# Substitutions in a minibinder against a Gordonia Xre family protein

The target is a putative Xre family DNA binding protein from Gordonia, possibly one domain of it: MPDRVRGSLEWDTYAFSFGHRLATVRRERGLSQEALAFASGMHRNQVSNLERGVSNREPGISDPLLSTVYRLARALNVPPSYLLPDIDQAVQERSPEQGRMSRSRG

The starting binder has 85 residues: SRRMRLKRRLRRLTKRFIAVNVKKGPNKVKKEVKEIKVVLKELIKDFGDKKAKKALKQVKKVEKGSKNAKELQNELFDLLIRVLQ

Structure prediction before any mutation:
Amino acid sequence: MPDRVRGSLEWDTYAFSFGHRLATVRRERGLSQEALAFASGMHRNQVSNLERGVSNREPGISDPLLSTVYRLARALNVPPSYLLPDIDQAVQERSPEQGRMSRSRG
Amino acid sequence: SRRMRLKRRLRRLTKRFIAVNVKKGPNKVKKEVKEIKVVLKELIKDFGDKKAKKALKQVKKVEKGSKNAKELQNELFDLLIRVLQ
Repeated sequence: MPDRVRGSLEWDTYAFSFGHRLATVRRERGLSQEALAFASGMHRNQVSNLERGVSNREPGISDPLLSTVYRLARALNVPPSYLLPDIDQAVQERSPEQGRMSRSRG
Repeated sequence: SRRMRLKRRLRRLTKRFIAVNVKKGPNKVKKEVKEIKVVLKELIKDFGDKKAKKALKQVKKVEKGSKNAKELQNELFDLLIRVLQ
């Protein structure tokens, strides 16, 4: 497991966008974070952390397992692609900190 | 124990209630609500469960069929989860 992928600038953006998409769909379904956690078989704290893009593990940025994404999608009755940012874009190379991500075109 | 068996049944029913609400909408959950009501009444009758009493009051609001059905059901989800904790 590559330790540094989750702390890269590109990864932070994916993690935060995933969290925003998750919260949006959850609110559309009228589910509290606790109800979604219950329906998807996970802790409420895990749902809260995912929506904020954070993790209790280093480097502090969320990185859900693929199975977690599918469990959330099933509980919310959406395709998993609804929760994933930029699914039709080329994944960019990891950049140095700050200021370089926008130069690539997909 | 019988209390644990009732709570396991309530857990399964609550998962199904949320799933049907999400997939089919708040107007398609009458069967699930009735089954939940039965279990809540048994928890109250046999164990005096105070959280089940609170959830049963919310069930009765849901059964009245007000135009706020979605909001009433969402509140019921959280109350049911508290019974299960």

The target site comprises helical residues Glu28, Arg29, Glu34, Ala35, Phe38, Ala39, Ala75 and Leu76, with loop residues Gly30, Leu31, Ser32 and Asn77. The binder meets it with helices 1 and 4.

Structures and binding changes here are all computed, with nothing measured in the lab. Each variant alters the best binder so far, called the reference, and is compared with it.

## p.Lys15Pro, p.Asp78Asn and p.Leu84Arg

Binder Lys15 and Leu84 rest against target Phe38, while binder Asp78 hydrogen-bonds to target Ser32. Changing all three is predicted to be strongly deleterious, and the starting design remains the reference.

The variant has no reliable docking position. Proline may disrupt helix 1, and arginine puts charge where leucine covered a ring, but their effects cannot be separated.

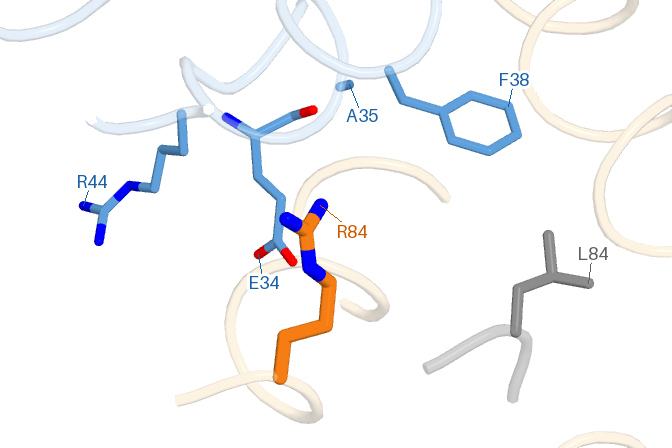
The p.Leu84Arg substitution, with the variant overlaid on the earlier pose, shows the old side chain in gray, the new in orange, and target Glu34, Ala35, Phe38 and Arg44 in blue. Here and below, any dashes link polar atoms that lie close in one sampled model; the text follows the consensus of the predictions, so the two can differ.

## p.Phe47Gly

Phe47 sits in a binder loop without lasting target contact. Glycine here comes out ahead in the prediction and enters the reference.

It makes no steady contact either. Its backbone freedom may suit the loop.

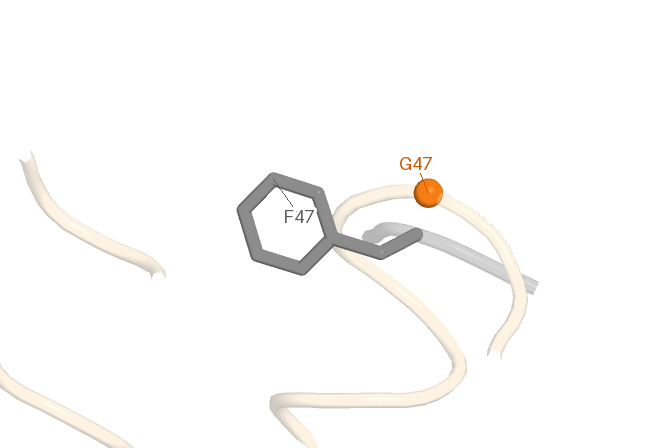
Binder p.Phe47Gly is shown with no target residue close enough to draw.

## p.Leu79Lys

Binder Leu79, in helix 4, has no regular partner on the target. Lysine is far inferior by the score and is dropped.

It also stays off the target. If leucine packs within the binder, a charge could unsettle the fold.

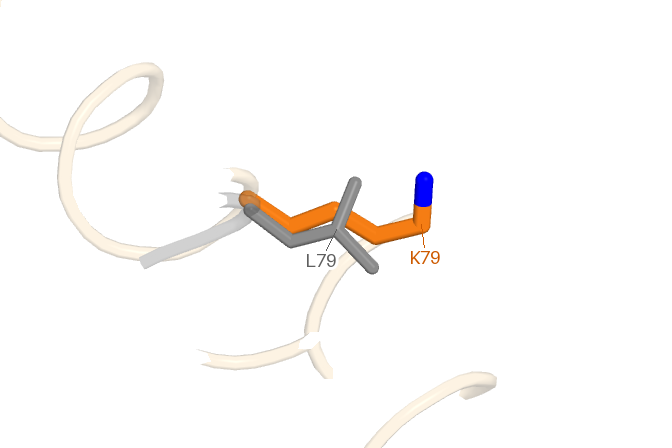
Binder p.Leu79Lys appears without any nearby target residue.

## p.Lys60Arg

Lys60 lies in binder helix 3, with no stable target contact. Arginine comes out behind in the prediction, so lysine stays.

The charge is preserved and no contact appears, leaving the result unexplained.

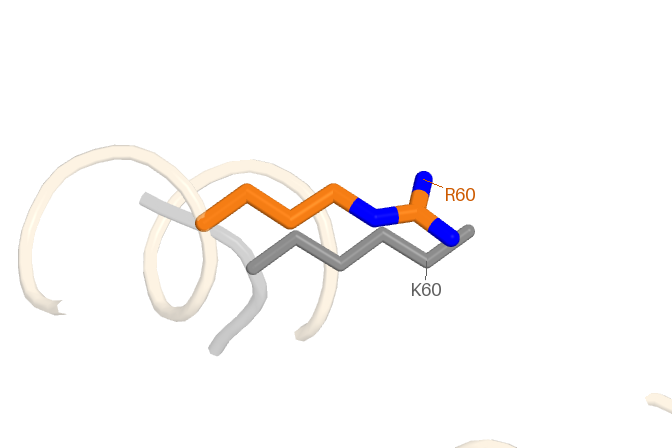
This view of binder p.Lys60Arg has no target residue in range.

## p.Asn27Lys

Binder Asn27 is a loop residue that does not consistently touch the target. Lysine is predicted to be deleterious and is not kept.

It finds no partner either, so the contacts offer no explanation.

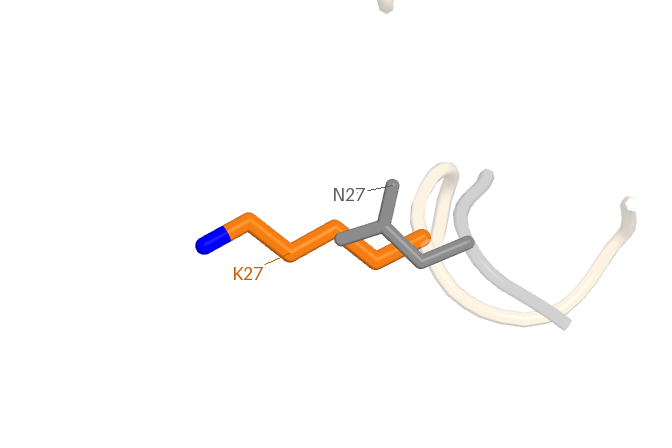
Binder p.Asn27Lys is drawn with no target residue nearby.

## p.Phe17Leu, p.Asn21Phe and p.Glu75Asp

Binder Phe17 and Asn21 in helix 1, and Glu75 in helix 4, all lack steady target contacts. The combined variant is superior by the score and becomes the reference.

Of the new residues, only Phe21 reaches the target, packing against Gly30 and Leu31. Binder Asn74 trades packing on target Gly30 for a hydrogen bond to the Ser32 backbone, and binder Ile81 leaves target Ala35. A ring covering nonpolar surface is a plausible benefit, though this variant cannot apportion credit.

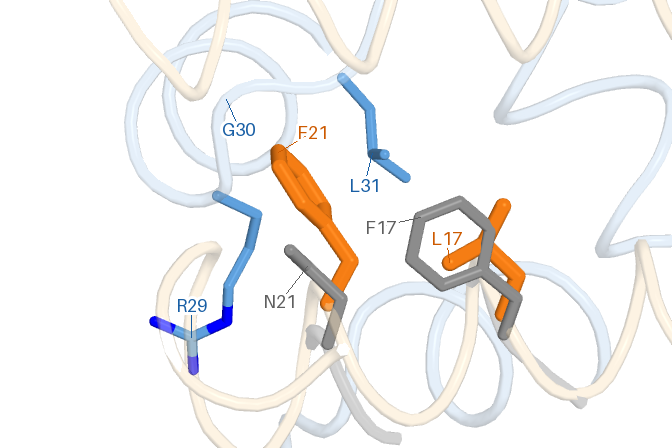
Binder p.Asn21Phe and p.Phe17Leu are shown with target Arg29, Gly30 and Leu31.

## p.Phe21Lys

Binder Phe21 now lies against target Gly30 and Leu31. Lysine falls far behind in the prediction, and the reference stands.

Lys21 touches target Gly30 and hydrogen-bonds to its backbone, but misses Leu31. Binder Asn74 loses its own bond to Gly30. The new polar contact seems a poor exchange for nonpolar packing.

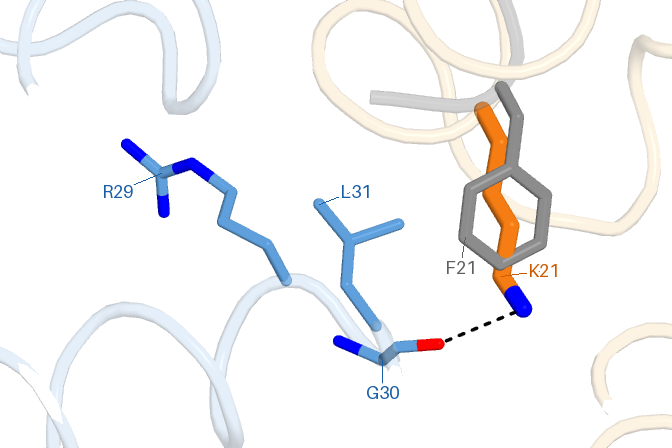
Binder p.Phe21Lys is drawn beside target Arg29, Gly30 and Leu31.

## p.Lys60Arg in the updated reference

Binder Lys60 still has no steady target contact. This time arginine is predicted to be neutral, and it is not adopted.

Arg60 again stays off the target. The earlier penalty may depend on the surrounding sequence or reflect variation between predictions.

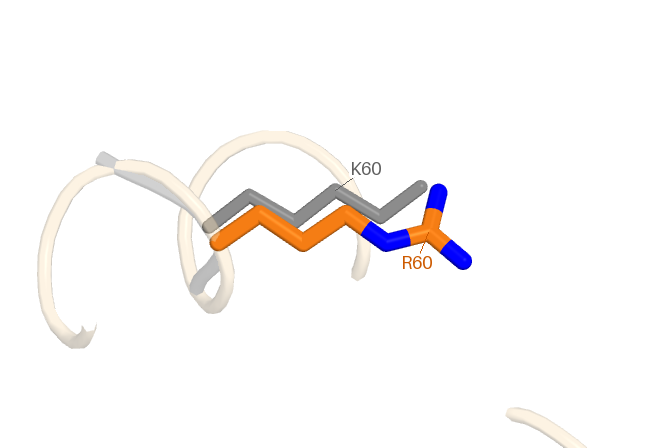
Binder p.Lys60Arg again has no target residue near enough to show.

## p.Lys15Val, p.Lys23Leu and p.Phe77Val

Binder Lys15 touches target Phe38, binder Lys23 touches target Asn77, and binder Phe77 spans target Leu31 and Ala35. The variant is markedly inferior by the score and is set aside.

Val15 and Leu23 keep their partners, but Val77 reaches only Ala35. Binder Ile18 shifts from target Phe38 to Ala39. Less coverage of Leu31 and Phe38 may be the cost, though no substitution is isolated.

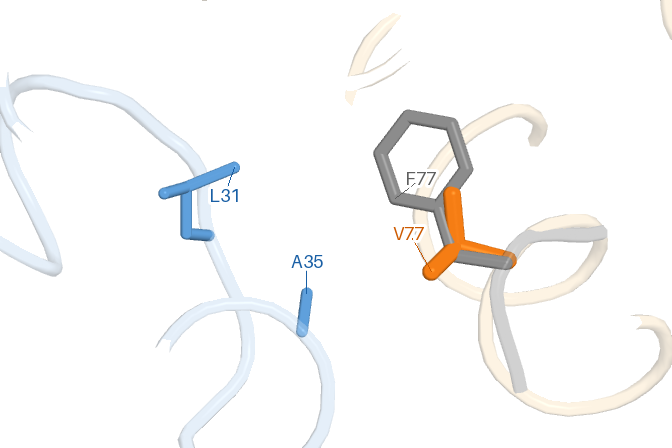
Binder p.Phe77Val appears with target Leu31 and Ala35.

## p.Ile81Tyr

From helix 4, binder Ile81 contacts target Glu34 and Phe38. Tyrosine is predicted to be highly deleterious, so isoleucine remains.

Tyr81 touches the same residues, so contacts alone do not explain the drop. Its larger ring may fit poorly.

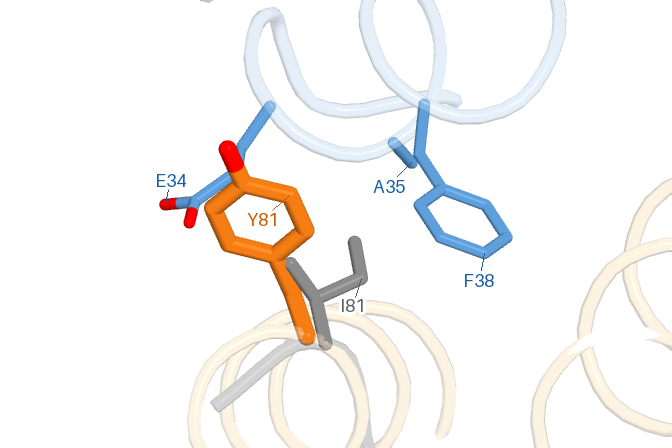
Binder p.Ile81Tyr is shown against target Glu34, Ala35 and Phe38.

## p.Lys70Leu, p.Phe77Leu and p.Ile81Gly

In helix 4, binder Lys70 grazes target Glu28 and Gly30, binder Phe77 covers target Leu31 and Ala35, and binder Ile81 meets target Glu34 and Phe38. This variant comes out far behind in the prediction and is discarded.

Its placement on the target is uncertain. Shrinking two nonpolar side chains probably removes packing, and glycine may also weaken the helix.

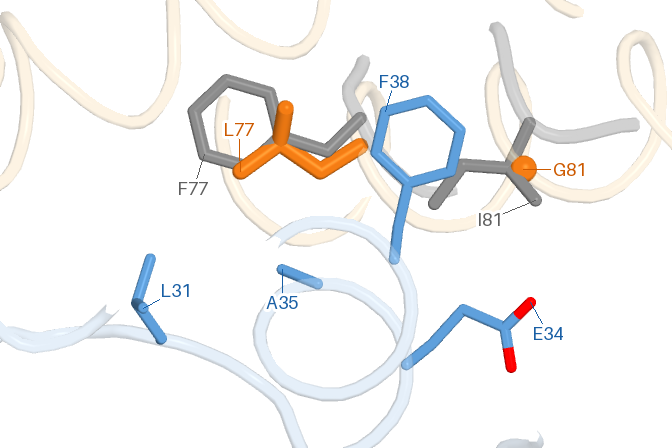
Binder p.Phe77Leu and p.Ile81Gly are drawn with target Leu31, Glu34, Ala35 and Phe38.

## p.Ile18Phe, p.Asp78His and p.Ile81Arg

Binder Ile18 bridges target Leu31 and Phe38. In this reference, binder Asp78 leans on target Glu34, and binder Ile81 on Glu34 and Phe38. The trio is greatly inferior by the score and is not retained.

No dependable binding arrangement emerges. All three side chains grow, so crowding is possible, as is a penalty for burying charge.

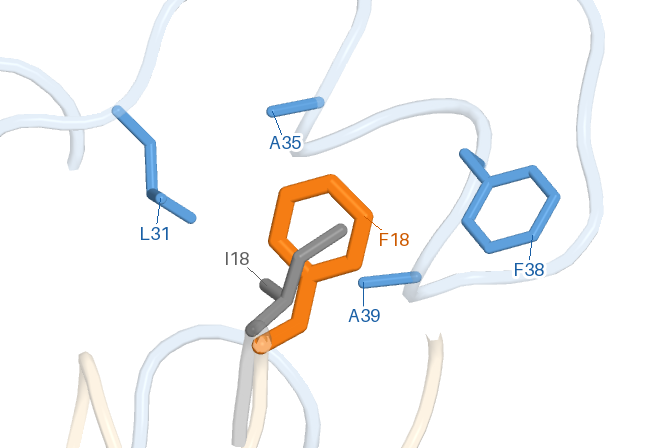
Binder p.Ile18Phe, with the variant overlaid on the earlier pose, is shown near target Leu31, Ala35, Phe38 and Ala39.

## p.Phe21Ile

Binder Phe21 covers target Gly30 and Leu31. Isoleucine is predicted to be strongly deleterious, leaving the reference unchanged.

Ile21 merely brushes target Arg29. Binder Ile18 moves from target Phe38 to Ala35 and Ala39, and binder Asn74 gains packing on target Ser32. Being nonpolar seems insufficient here without the ring's reach and shape.

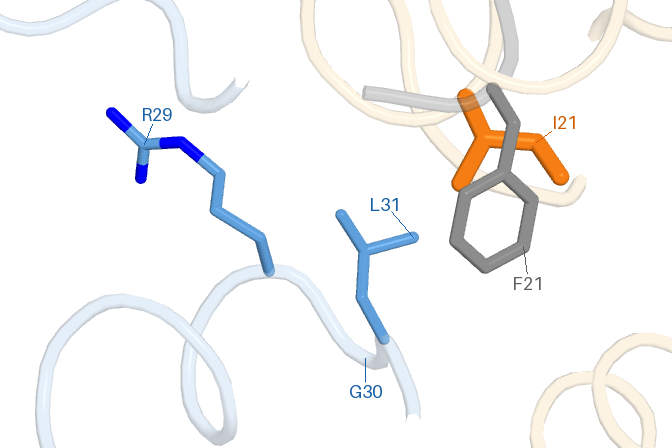
Binder p.Phe21Ile appears beside target Arg29, Gly30 and Leu31.

## p.Asn74Gly

Binder Asn74, in helix 4, hydrogen-bonds to the backbone of target Gly30 and Ser32 and packs against Leu31. Glycine is predicted to be beneficial and joins the reference.

Gly74 only skims target Gly30, and binder Phe21 loses that contact. However, binder Lys70 now hydrogen-bonds to the target Glu28 backbone, and binder Ile81 regains target Ala35. Removing the side chain may let helix 4 seat better, outweighing the lost bonds.

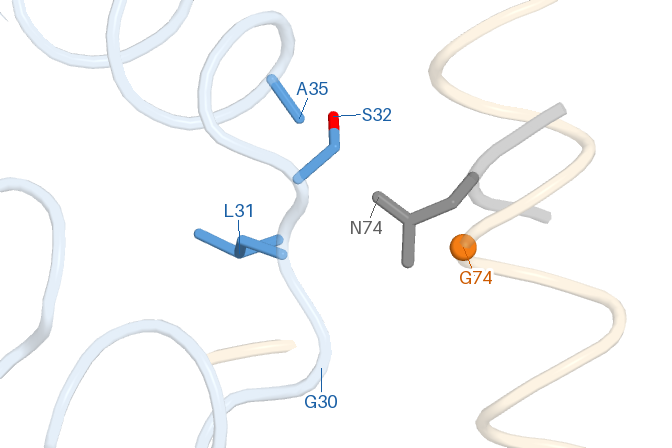
Binder p.Asn74Gly is shown with target Gly30, Leu31, Ser32 and Ala35.

## p.Ile18Phe

Binder Ile18, in helix 1, touches target Leu31 and Phe38. Phenylalanine alone lands far behind in the prediction and is dropped.

Phe18 contacts target Leu31, Ala35 and Ala39 but misses Phe38, while binder Val22 loses target Leu31. The bulkier side chain probably displaces useful packing.

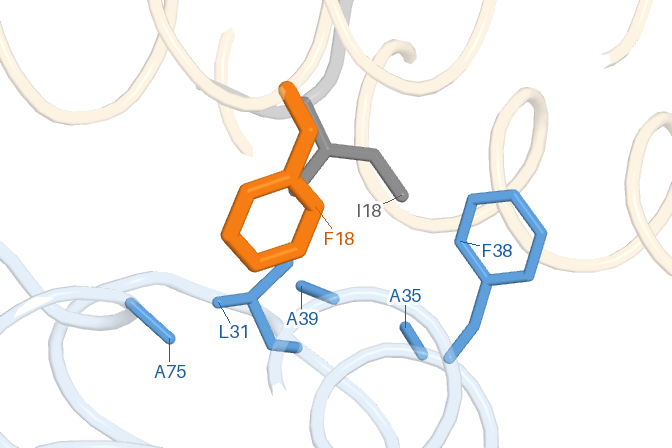
Binder p.Ile18Phe is drawn among target Leu31, Ala35, Phe38, Ala39 and Ala75.

## p.Phe21Leu

Binder Phe21 now rests on target Leu31 alone. Leucine is much inferior by the score, so phenylalanine stays.

The complex cannot be modelled with confidence. As with isoleucine, a smaller aliphatic group apparently cannot replace the ring.

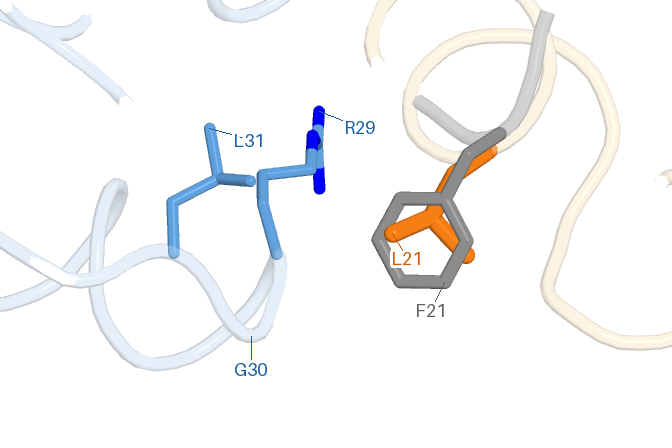
Binder p.Phe21Leu is shown near target Arg29, Gly30 and Leu31.

## p.Phe21Trp

Tryptophan enlarges the ring that binder Phe21 sets against target Leu31. It comes out behind in the prediction and is not kept.

Trp21 reaches target Arg29, Gly30 and Leu31, but binder Ile18 loses Leu31. The penalty is milder than for the nonaromatic replacements, suggesting that a ring suits this position but a larger one crowds its neighbors.

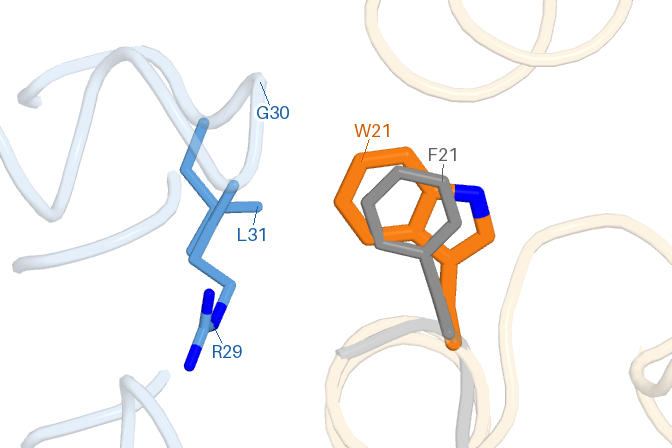
Binder p.Phe21Trp appears with target Arg29, Gly30 and Leu31.

## p.Asp78Glu

Binder Asp78 hydrogen-bonds to target Ser32 in the current reference. Glutamate is predicted to be deleterious, and aspartate is retained.

Glu78 preserves the bond, so the contacts do not explain the result. Its longer chain may cost more to hold in place.

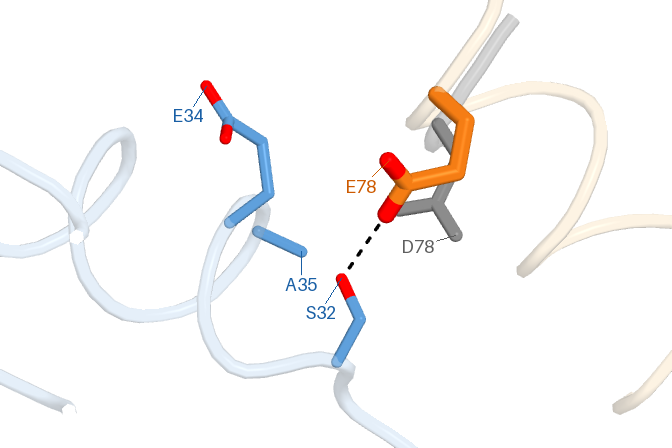
Binder p.Asp78Glu is drawn beside target Ser32, Glu34 and Ala35.

## The final design

The best design carries p.Phe17Leu, p.Asn21Phe, p.Phe47Gly, p.Asn74Gly and p.Glu75Asp. It is far superior to the start by the score, and its predicted interface is confident.

Its sequence is: SRRMRLKRRLRRLTKRLIAVFVKKGPNKVKKEVKEIKVVLKELIKDGGDKKAKKALKQVKKVEKGSKNAKELQGDLFDLLIRVLQ

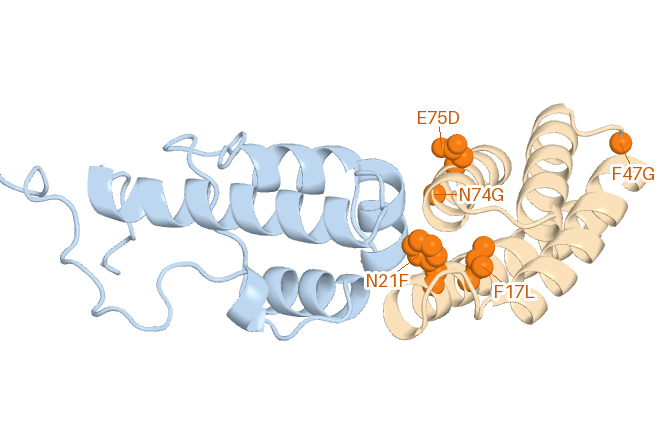
The whole final complex shows the target in pale blue, the binder in pale orange, and side chains that differ from the start as orange spheres.

## What this target wants from a binder

The predictions favor nonpolar coverage of target Leu31 and Phe38. Binder Ile18 bridges the two. Binder Phe21, Val22 and Phe77 surround Leu31, while binder Arg11, Thr14, Lys15, Ile81 and Leu84 gather around Phe38. Phenylalanine is preferred at binder position 21, isoleucine over aromatic rings at 18 and 81, and glycine over asparagine at 74.

Modelled hydrogen bonds line the edge, joining binder Lys70 to the target Glu28 backbone, binder Asp78 to target Ser32, and binder Gln85 to target Glu34. The shorter acid is favored at position 78.

The predictions argue against extra bulk at binder positions 18 and 81, against charged, aliphatic or oversized replacements for Phe21, and against lysine at 79, even though that position makes no steady target contact.